# Shaping a minibinder for Immunity protein 21

## The starting design and its footprint

We begin with a helical minibinder of 63 residues, modelled against Immunity protein 21 of a polymorphic toxin system from Actinomycetes. Every structure and change in binding described here was computed, not measured.

The target: MTDRQAPQWLDALGRCGLEVTGEAAPDGPPVNAAIHAVSGFEVEPVATVPAAAPGAADELDEAWHRHASQASLYGENGEFLILPPVPGGSAIGWVRVKDPVGKNLPSRISGVTGSPEFVAVSVDGHHLCAASVEESDYWVVVHEF

The starting binder: PSPAEIIRAIGRRGPTKEDAYDLGYELFREGVSEEEVKEILRRYFSELQVEYIVDELKEELRR

Modelled complex:
């Protein structure tokens, strides 16, 4: 039995406006495969946003949400899986969530963690859509498993 | 190059993903723990880049 309060990653997700839907299912791809699909040396993004440009946060929000819809990220009930965007989140693994806000998710994550970076996949584990922080750009990455 | 030399190069020209790999490699070779390697890399690189690089190095150095 643990004496600790609720995990910080759970609190972080709630502060982003994400609703954890409570069903823990191991139906995402292997976490390391997702990390390699987003951050590998040979990854080609579907969108890039210069991080220093005025309006970069708004441009990333728009690009991410557009590609998330096009990549079929959202399930029938609007659910998707997210890797908690905190240090150690890869060890936590996939968390099933809804986003009732429905916009500006990268910016909301950045407001909580300091970075808009995160990895999301569809609940069936086949469709990845991520925002990543690269050398001088934000990237939107999509991938099919 | 040593970790210090790589860090100086990052300071002069900005970090690259190759710098993350090289710095992580040299730190592991010096016996720095995985947790400390991640903490050092996080000073210059994103969390996903750090996780990717450390995962790659652990696999490569396990052989």
């Amino acid at each position: 039995m643990t004496d600790r309060q609720a995990p910080q990653w759970l609190d972080a997700l709630g502060r982003c406006g994400l609703e954890v839907t409570g069903e823990a299912a191991p139906d995402g791809p292997p976490v390391n495969a997702a990390i390699h699909a987003v951050s590998g040396f040979e990854v080609e993004p579907v969108a890039t946003v210069p991080a220093a440009a005025p309006g970069a946060a708004d441009e990333l929000d728009e690009a991410w949400h557009r590609h998330a819809s096009q990549a079929s990220l959202y399930g029938e009930n609007g659910e998707f899986l997210i890797l908690p965007p905190v240090p150690g989140g890869s060890a936590i693994g996939w968390v099933r969530v809804k986003d009732p806000v429905g916009k500006n998710l990268p910016s909301r994550i950045s407001g909580v963690t300091g970075s808009p970076e995160f990895v999301a996949v569809s609940v069936d584990g086949h469709h990845l859509c991520a925002a990543s922080v690269e050398e001088s750009d934000y990237w939107v990455v999509v991938h099919e498993f | 190059p040593s970790p210090a030399e790589i860090i100086r190069a990052i300071g002069r020209r900005g970090p690259t993903k190759e710098d993350a790999y090289d710095l992580g490699y040299e730190l592991f070779r010096e016996g720095v723990s995985e947790e400390e390697v991640k903490e050092i890399l996080r000073r210059y690189f994103s969390e996903l880049q750090v996780e990717y690089i450390v995962d790659e190095l652990k696999e490569e150095l396990r052989r």

The binder's fourth helix made most of the contact. Its L48 rested against target E117 and V119, its E51 reached target I35 and S90, and its Y52 lay across target H36, S39, G40 and F41. From the binder's second helix, K17 hydrogen-bonded to the backbone of target S39 and G40, leaned on target F41 and formed a salt bridge with target E134.

Each variant added binder mutations to the running best, initially the starting design.

## Around target S39, G40 and F41

When K17E was applied, contact with the target was predicted to weaken sharply. No reliable pose emerged, so we have no new contacts to inspect. The lysine's fit was probably missed: glutamate cannot donate its hydrogen bonds, and carries the same charge as target E134.

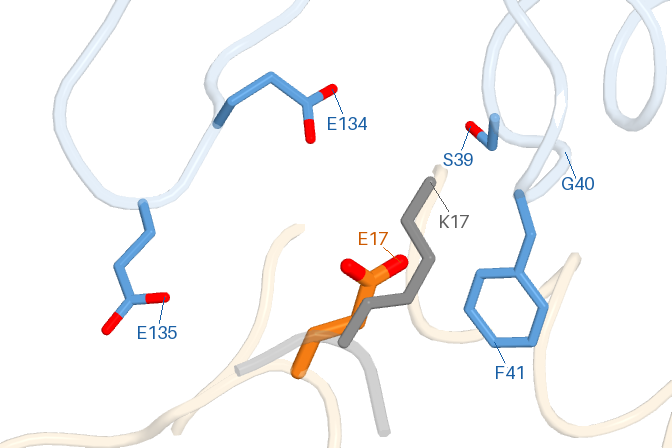
K17E beside target S39, G40, F41, E134 and E135, with the old side chain gray, the new one orange and target residues blue. These views use one predicted model apiece and draw its polar contacts as dashes; the text goes by what most predictions agree on, which may be fewer bonds.

For binding to the target, K17H+Q49M was predicted to be detrimental. The binder settled differently, with H17 against target I35 and H36, and M49 against target I35, V38 and S39. Both original residues had bonded to target E134, and the new packing apparently did not compensate.

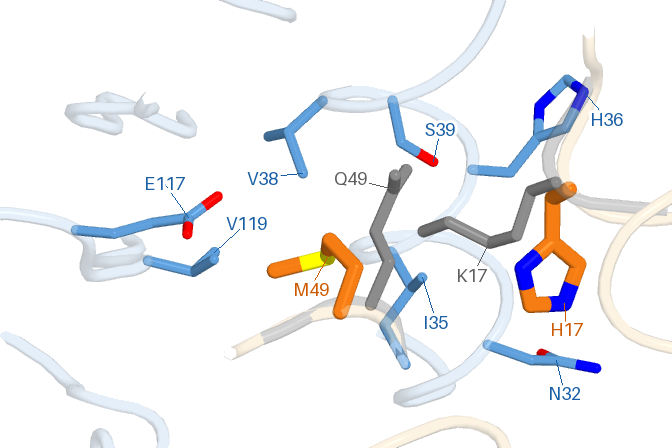
K17H+Q49M near target I35, H36, V38 and S39, with the old binder laid onto the new pose.

It would seem that E47D+Y52L left predicted affinity far lower. Binder E47 had bonded to target E117 through its backbone, while binder Y52 had spread its ring over the surface beside target F41. The variant could not be placed with confidence, and by itself it cannot separate the two mutations.

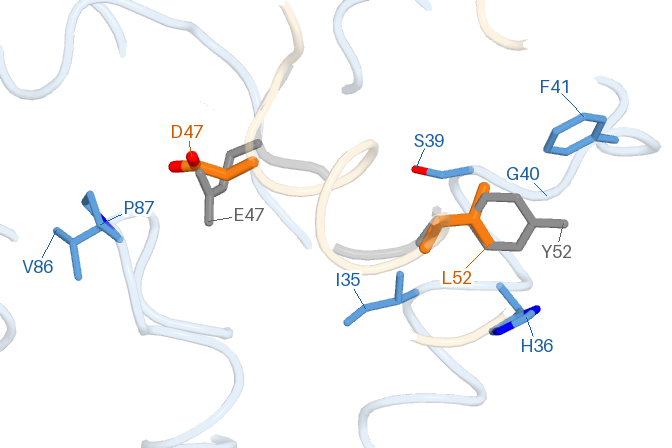
E47D+Y52L with target H36, S39, G40, F41, V86 and P87.

## Near target E135, H36 and F41

After T16V, the modelled affinity was about the same. In this binder loop, threonine had only grazed target E135, and the similarly sized, nonpolar valine settled against it. An added contact need not bring a gain, and T16 stayed.

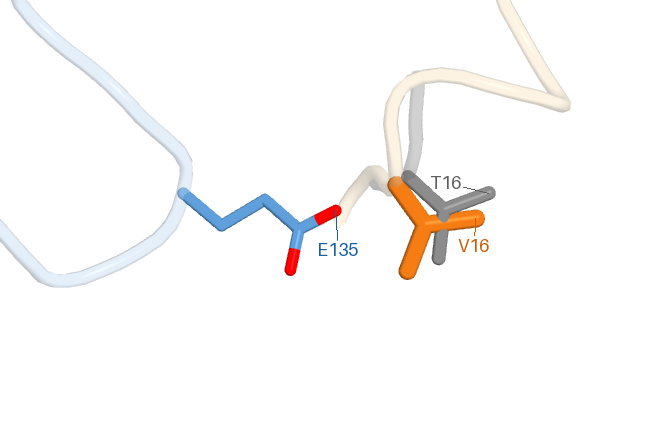
T16V next to target E135.

Against the target, the V32L+D55L variant was predicted to perform on par with the running best. Binder position 32 made no lasting contact either way. Binder position 55 traded a hydrogen bond with target H36 for packing against target N32, suggesting that a hydrophobic residue was tolerated there. Neither mutation was kept.

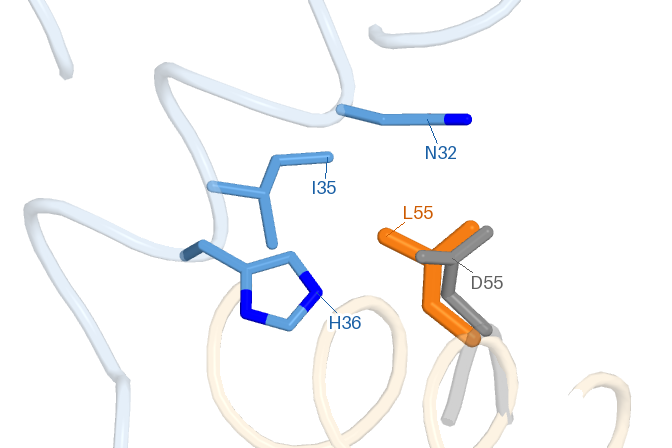
D55L with target N32, I35 and H36.

When K17F+D55L+E56S was applied, binding was expected to weaken greatly. The model found no dependable pose. The binder had given up its lysine's charge and both acidic groups that bonded to target H36. Since D55L had been tolerated earlier, suspicion fell on the other mutations, though neither was isolated.

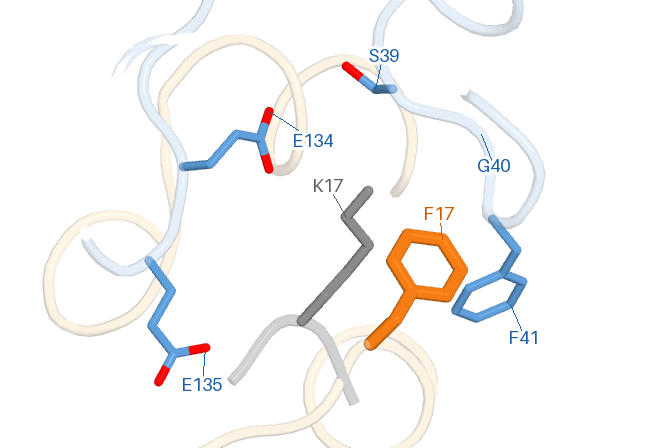
K17F with target S39, G40, F41, E134 and E135.

For predicted binding, Y21F was detrimental. On the binder's second helix, tyrosine had brushed target F41, whereas phenylalanine held no consistent contact. Binder I53 also lost target F41, and binder E56 lost its hydrogen bond to target H36. The hydroxyl may have helped position the surrounding interface.

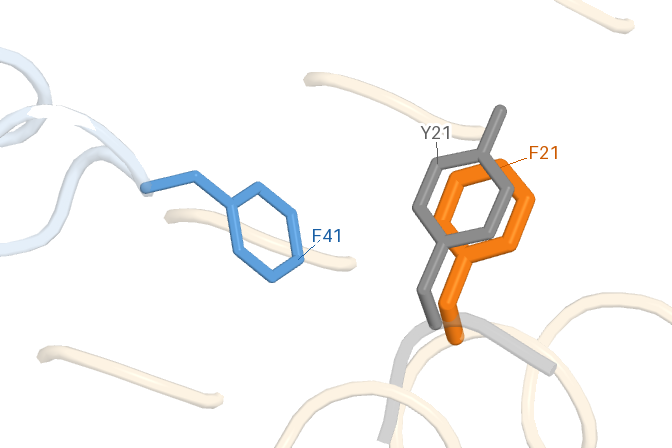
Y21F beside target F41.

## Beside target E117 and E134

It would seem that E47Q+R62G left computed affinity higher, and this became the running best. Binder Q47 kept the backbone hydrogen bond to target E117, and binder position 62 had no stable contact before or after, so the contacts do not explain the gain. Removing a negative charge near target E117 may have helped, but neither mutation was tested alone.

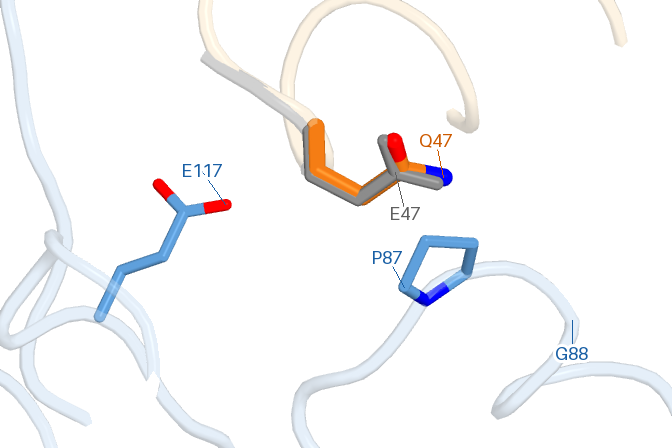
E47Q with target P87, G88 and E117.

After T16S+K17R, the predicted affinity was far lower. Yet arginine reproduced lysine's contacts with target S39, G40, F41 and E134. Binder position 16 lost its light touch on target E135, and binder I53 slipped off target F41, which hardly explains so large a drop. The bulkier arginine may have fitted less comfortably, although the serine could share the blame.

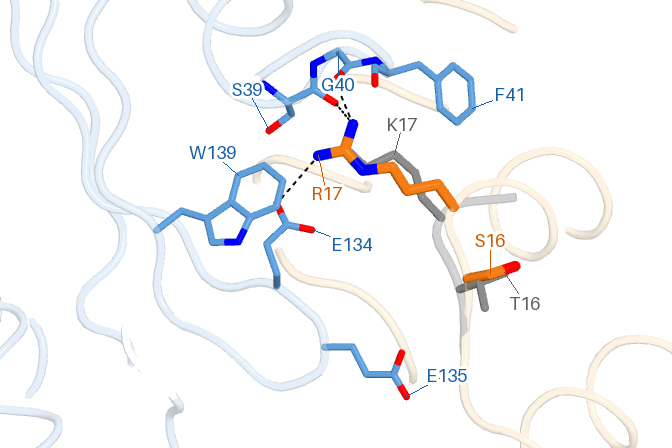
T16S+K17R with target S39, G40, F41, E134, E135 and W139.

Against the target, the E18R+Q47A variant was modelled as roughly level with the running best, and was set aside. Binder position 18 went from resting on target F41 to skimming it, and binder position 47 went from a backbone bond with target E117 to a faint touch. Neither original contact appeared essential.

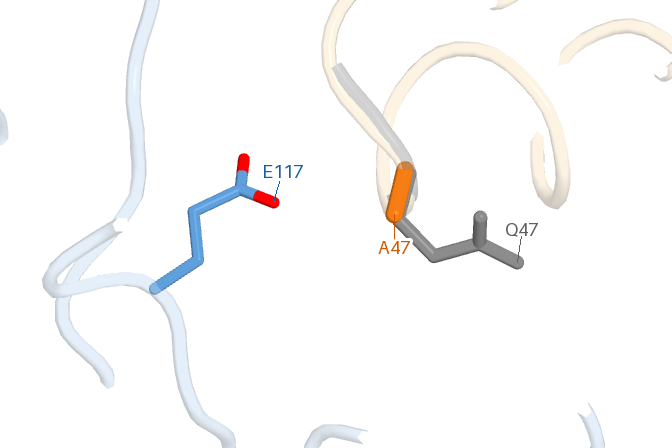
Q47A next to target E117.

## The surface from target H36 to F41

When Y52L was applied, contact with the target was predicted to weaken severely. Leucine still met target H36, S39 and G40, but no longer reached target F41. Here the mutation stood alone, so it could account for the earlier drop with E47D+Y52L. This surface seemed to need the reach and flat face of an aromatic ring.

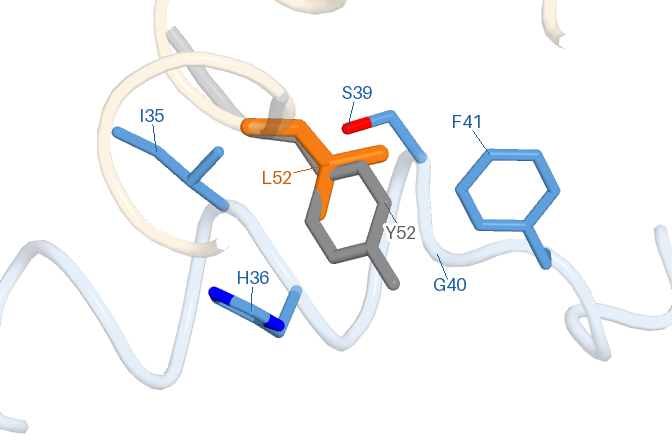
Y52L with target I35, H36, S39, G40 and F41.

For binding to the target, Y52I was computed to be strongly detrimental. Where tyrosine had bridged target H36 and F41, isoleucine gave no trustworthy pose. With both aliphatic replacements faring badly, we can infer that hydrophobicity alone was not enough.

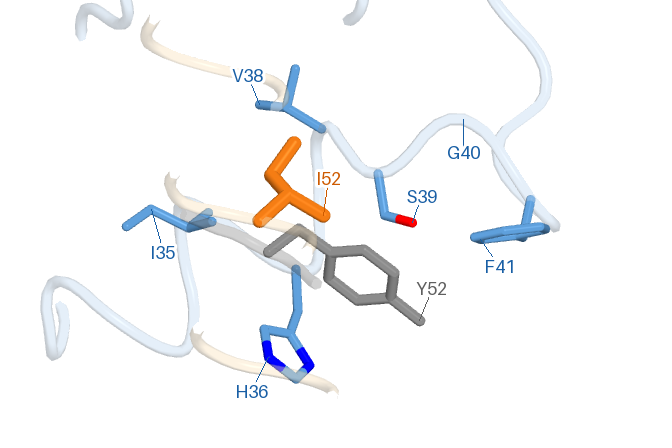
Y52I with target I35, H36, V38, S39, G40 and F41.

It would seem that E56K left predicted affinity higher, and it joined the running best. By this stage binder E56 only brushed target H36, whereas the lysine lay against target F41. Its long, positively tipped side chain plausibly suited an aromatic ring better than a carboxylate did.

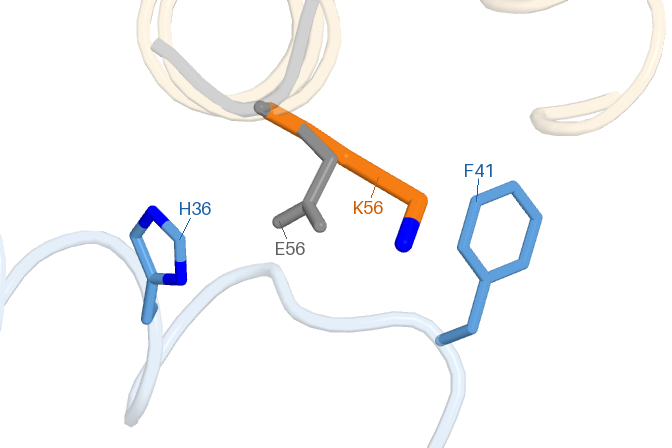
E56K with target H36 and F41.

## The target's P85 to P87 loop and its helix at I35

After Q47L+Q49E, the expected affinity was essentially unchanged, and neither mutation was adopted. Binder L47 kept the backbone bond to target E117 and added packing against target P85, V86 and P87. Binder position 49, however, exchanged a hydrogen bond with target E134 for a like charge beside it. Binder K17 also lost its bond to target G40, and binder I53 left target F41. Gains and losses may have cancelled.

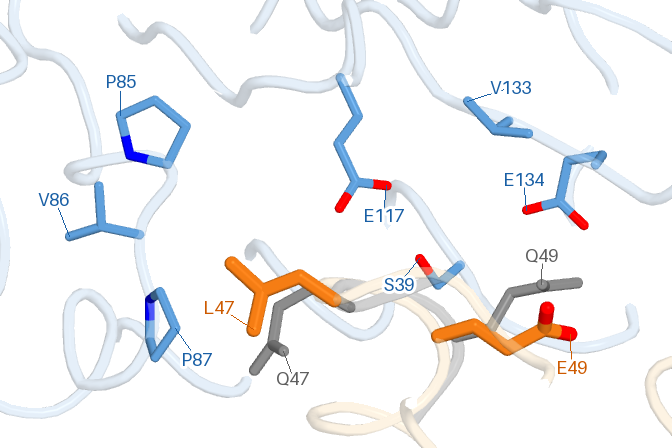
Q47L+Q49E with target P85, V86, P87, E117 and E134.

Against the target, the E18Q+Q47L+D55I variant was predicted to perform better than the running best, and replaced it. Binder Q18 eased away from target F41 but removed a negative charge near target E135. Binder L47 nestled against target P85 and V86, its backbone bond intact. Binder I55 traded the hydrogen bond to target H36 for packing against target N32 and I35.

Elsewhere, binder E51 bonded to target S90, binder E59 bonded to target H36, and binder Y52 reached target I35, while binder I53 lost target F41. More nonpolar contact and less repulsion offer a plausible explanation, but no single mutation can take the credit.

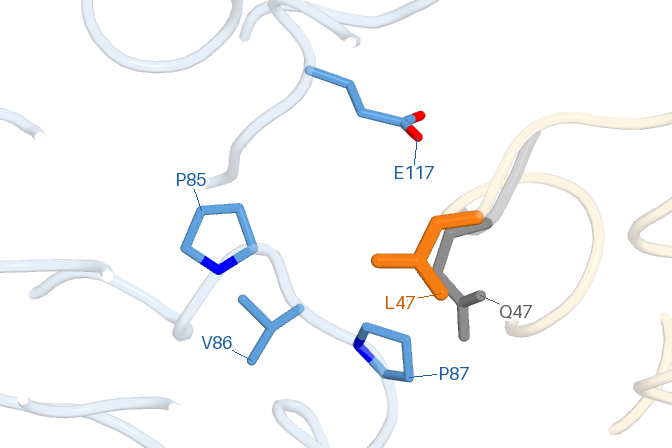
Q47L with target P85, V86, P87 and E117.

## On either side of target S39

When K17L+I55Q was applied, modelled binding weakened greatly. Binder L17 still touched target F41, but lost the bonds to target S39, G40 and E134. Binder Q55 kept target N32 and lost target I35, and binder E59 let go of target H36. Regained contacts from binder Q49 and I53 did not compensate. Losing the lysine probably mattered, though I55Q may have contributed.

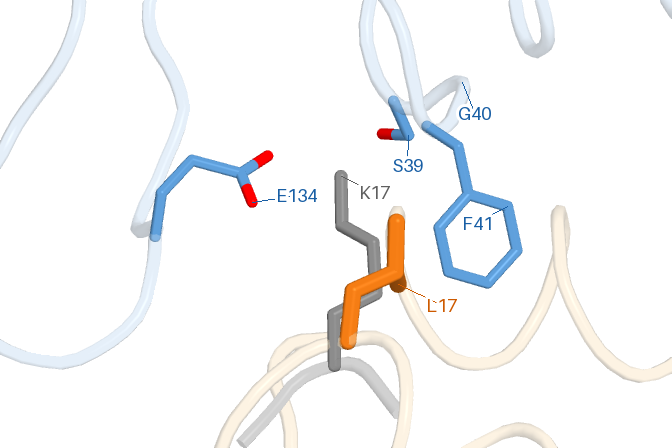
K17L with target S39, G40, F41 and E134.

For binding to the target, L48S+E51W+I53H was predicted to be highly detrimental. Binder S48 hydrogen-bonded to target S39 and E117, but lacked leucine's packing against target E117 and V119. Binder W51 spread over target I35, L83, G89 and S90, giving up the hydrogen bond to the last. Binder H53 moved onto target F41 as binder K56 left it. Binder S46 switched from target E117 to the backbone of target V133, and binder Q49 regained target E134. The new contacts apparently could not replace the old, and we cannot say which mutation cost most.

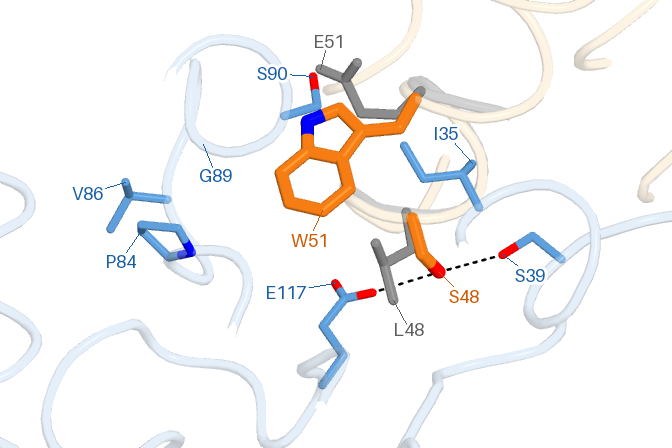
L48S+E51W with target I35, S39, G89, S90 and E117.

## The whole interface

The best design overall carried E18Q+E47L+D55I+E56K+R62G relative to the start. It was predicted to bind far better, with a confidently modelled interface.

Its sequence: PSPAEIIRAIGRRGPTKQDAYDLGYELFREGVSEEEVKEILRRYFSLLQVEYIVIKLKEELGR

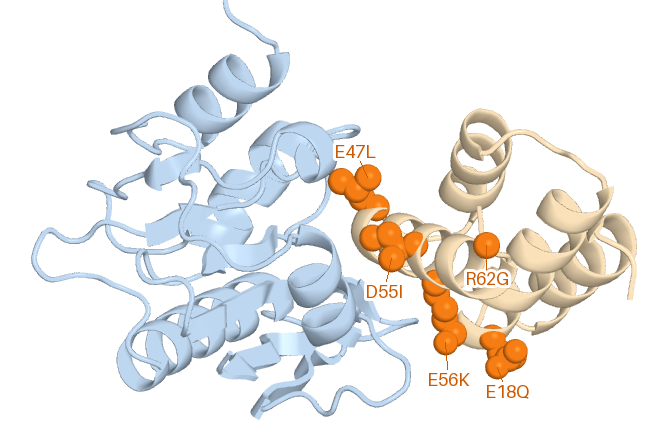
The final complex, with the target pale blue, the binder pale orange and side chains that differ from the start as orange spheres.

So what did this target want? The predictions favored lysine at binder position 17, bonding to the backbone of target S39 and G40 and pairing with target E134. Every variant that replaced it fared worse, though only K17E was tried alone. They also favored tyrosine at binder position 52, spanning the surface from target I35 to F41, with binder Y21 and K56 supporting it at that same target ring.

Around this center, the favored binder had leucine at position 47 against target P85 and V86, isoleucine at 55 against target N32 and I35, and neutral glutamine at 18, all gained together. It retained L48 against target V119, and hydrogen bonds from its S46, E51 and E59 to target E117, S90 and H36, respectively.

The predictions argued against replacing binder K17, making binder Y52 aliphatic or removing the hydroxyl of binder Y21. More tentatively, they discouraged a small polar residue at binder position 48, a bulky one at 51, and acidic side chains close to target E117, E134 and E135.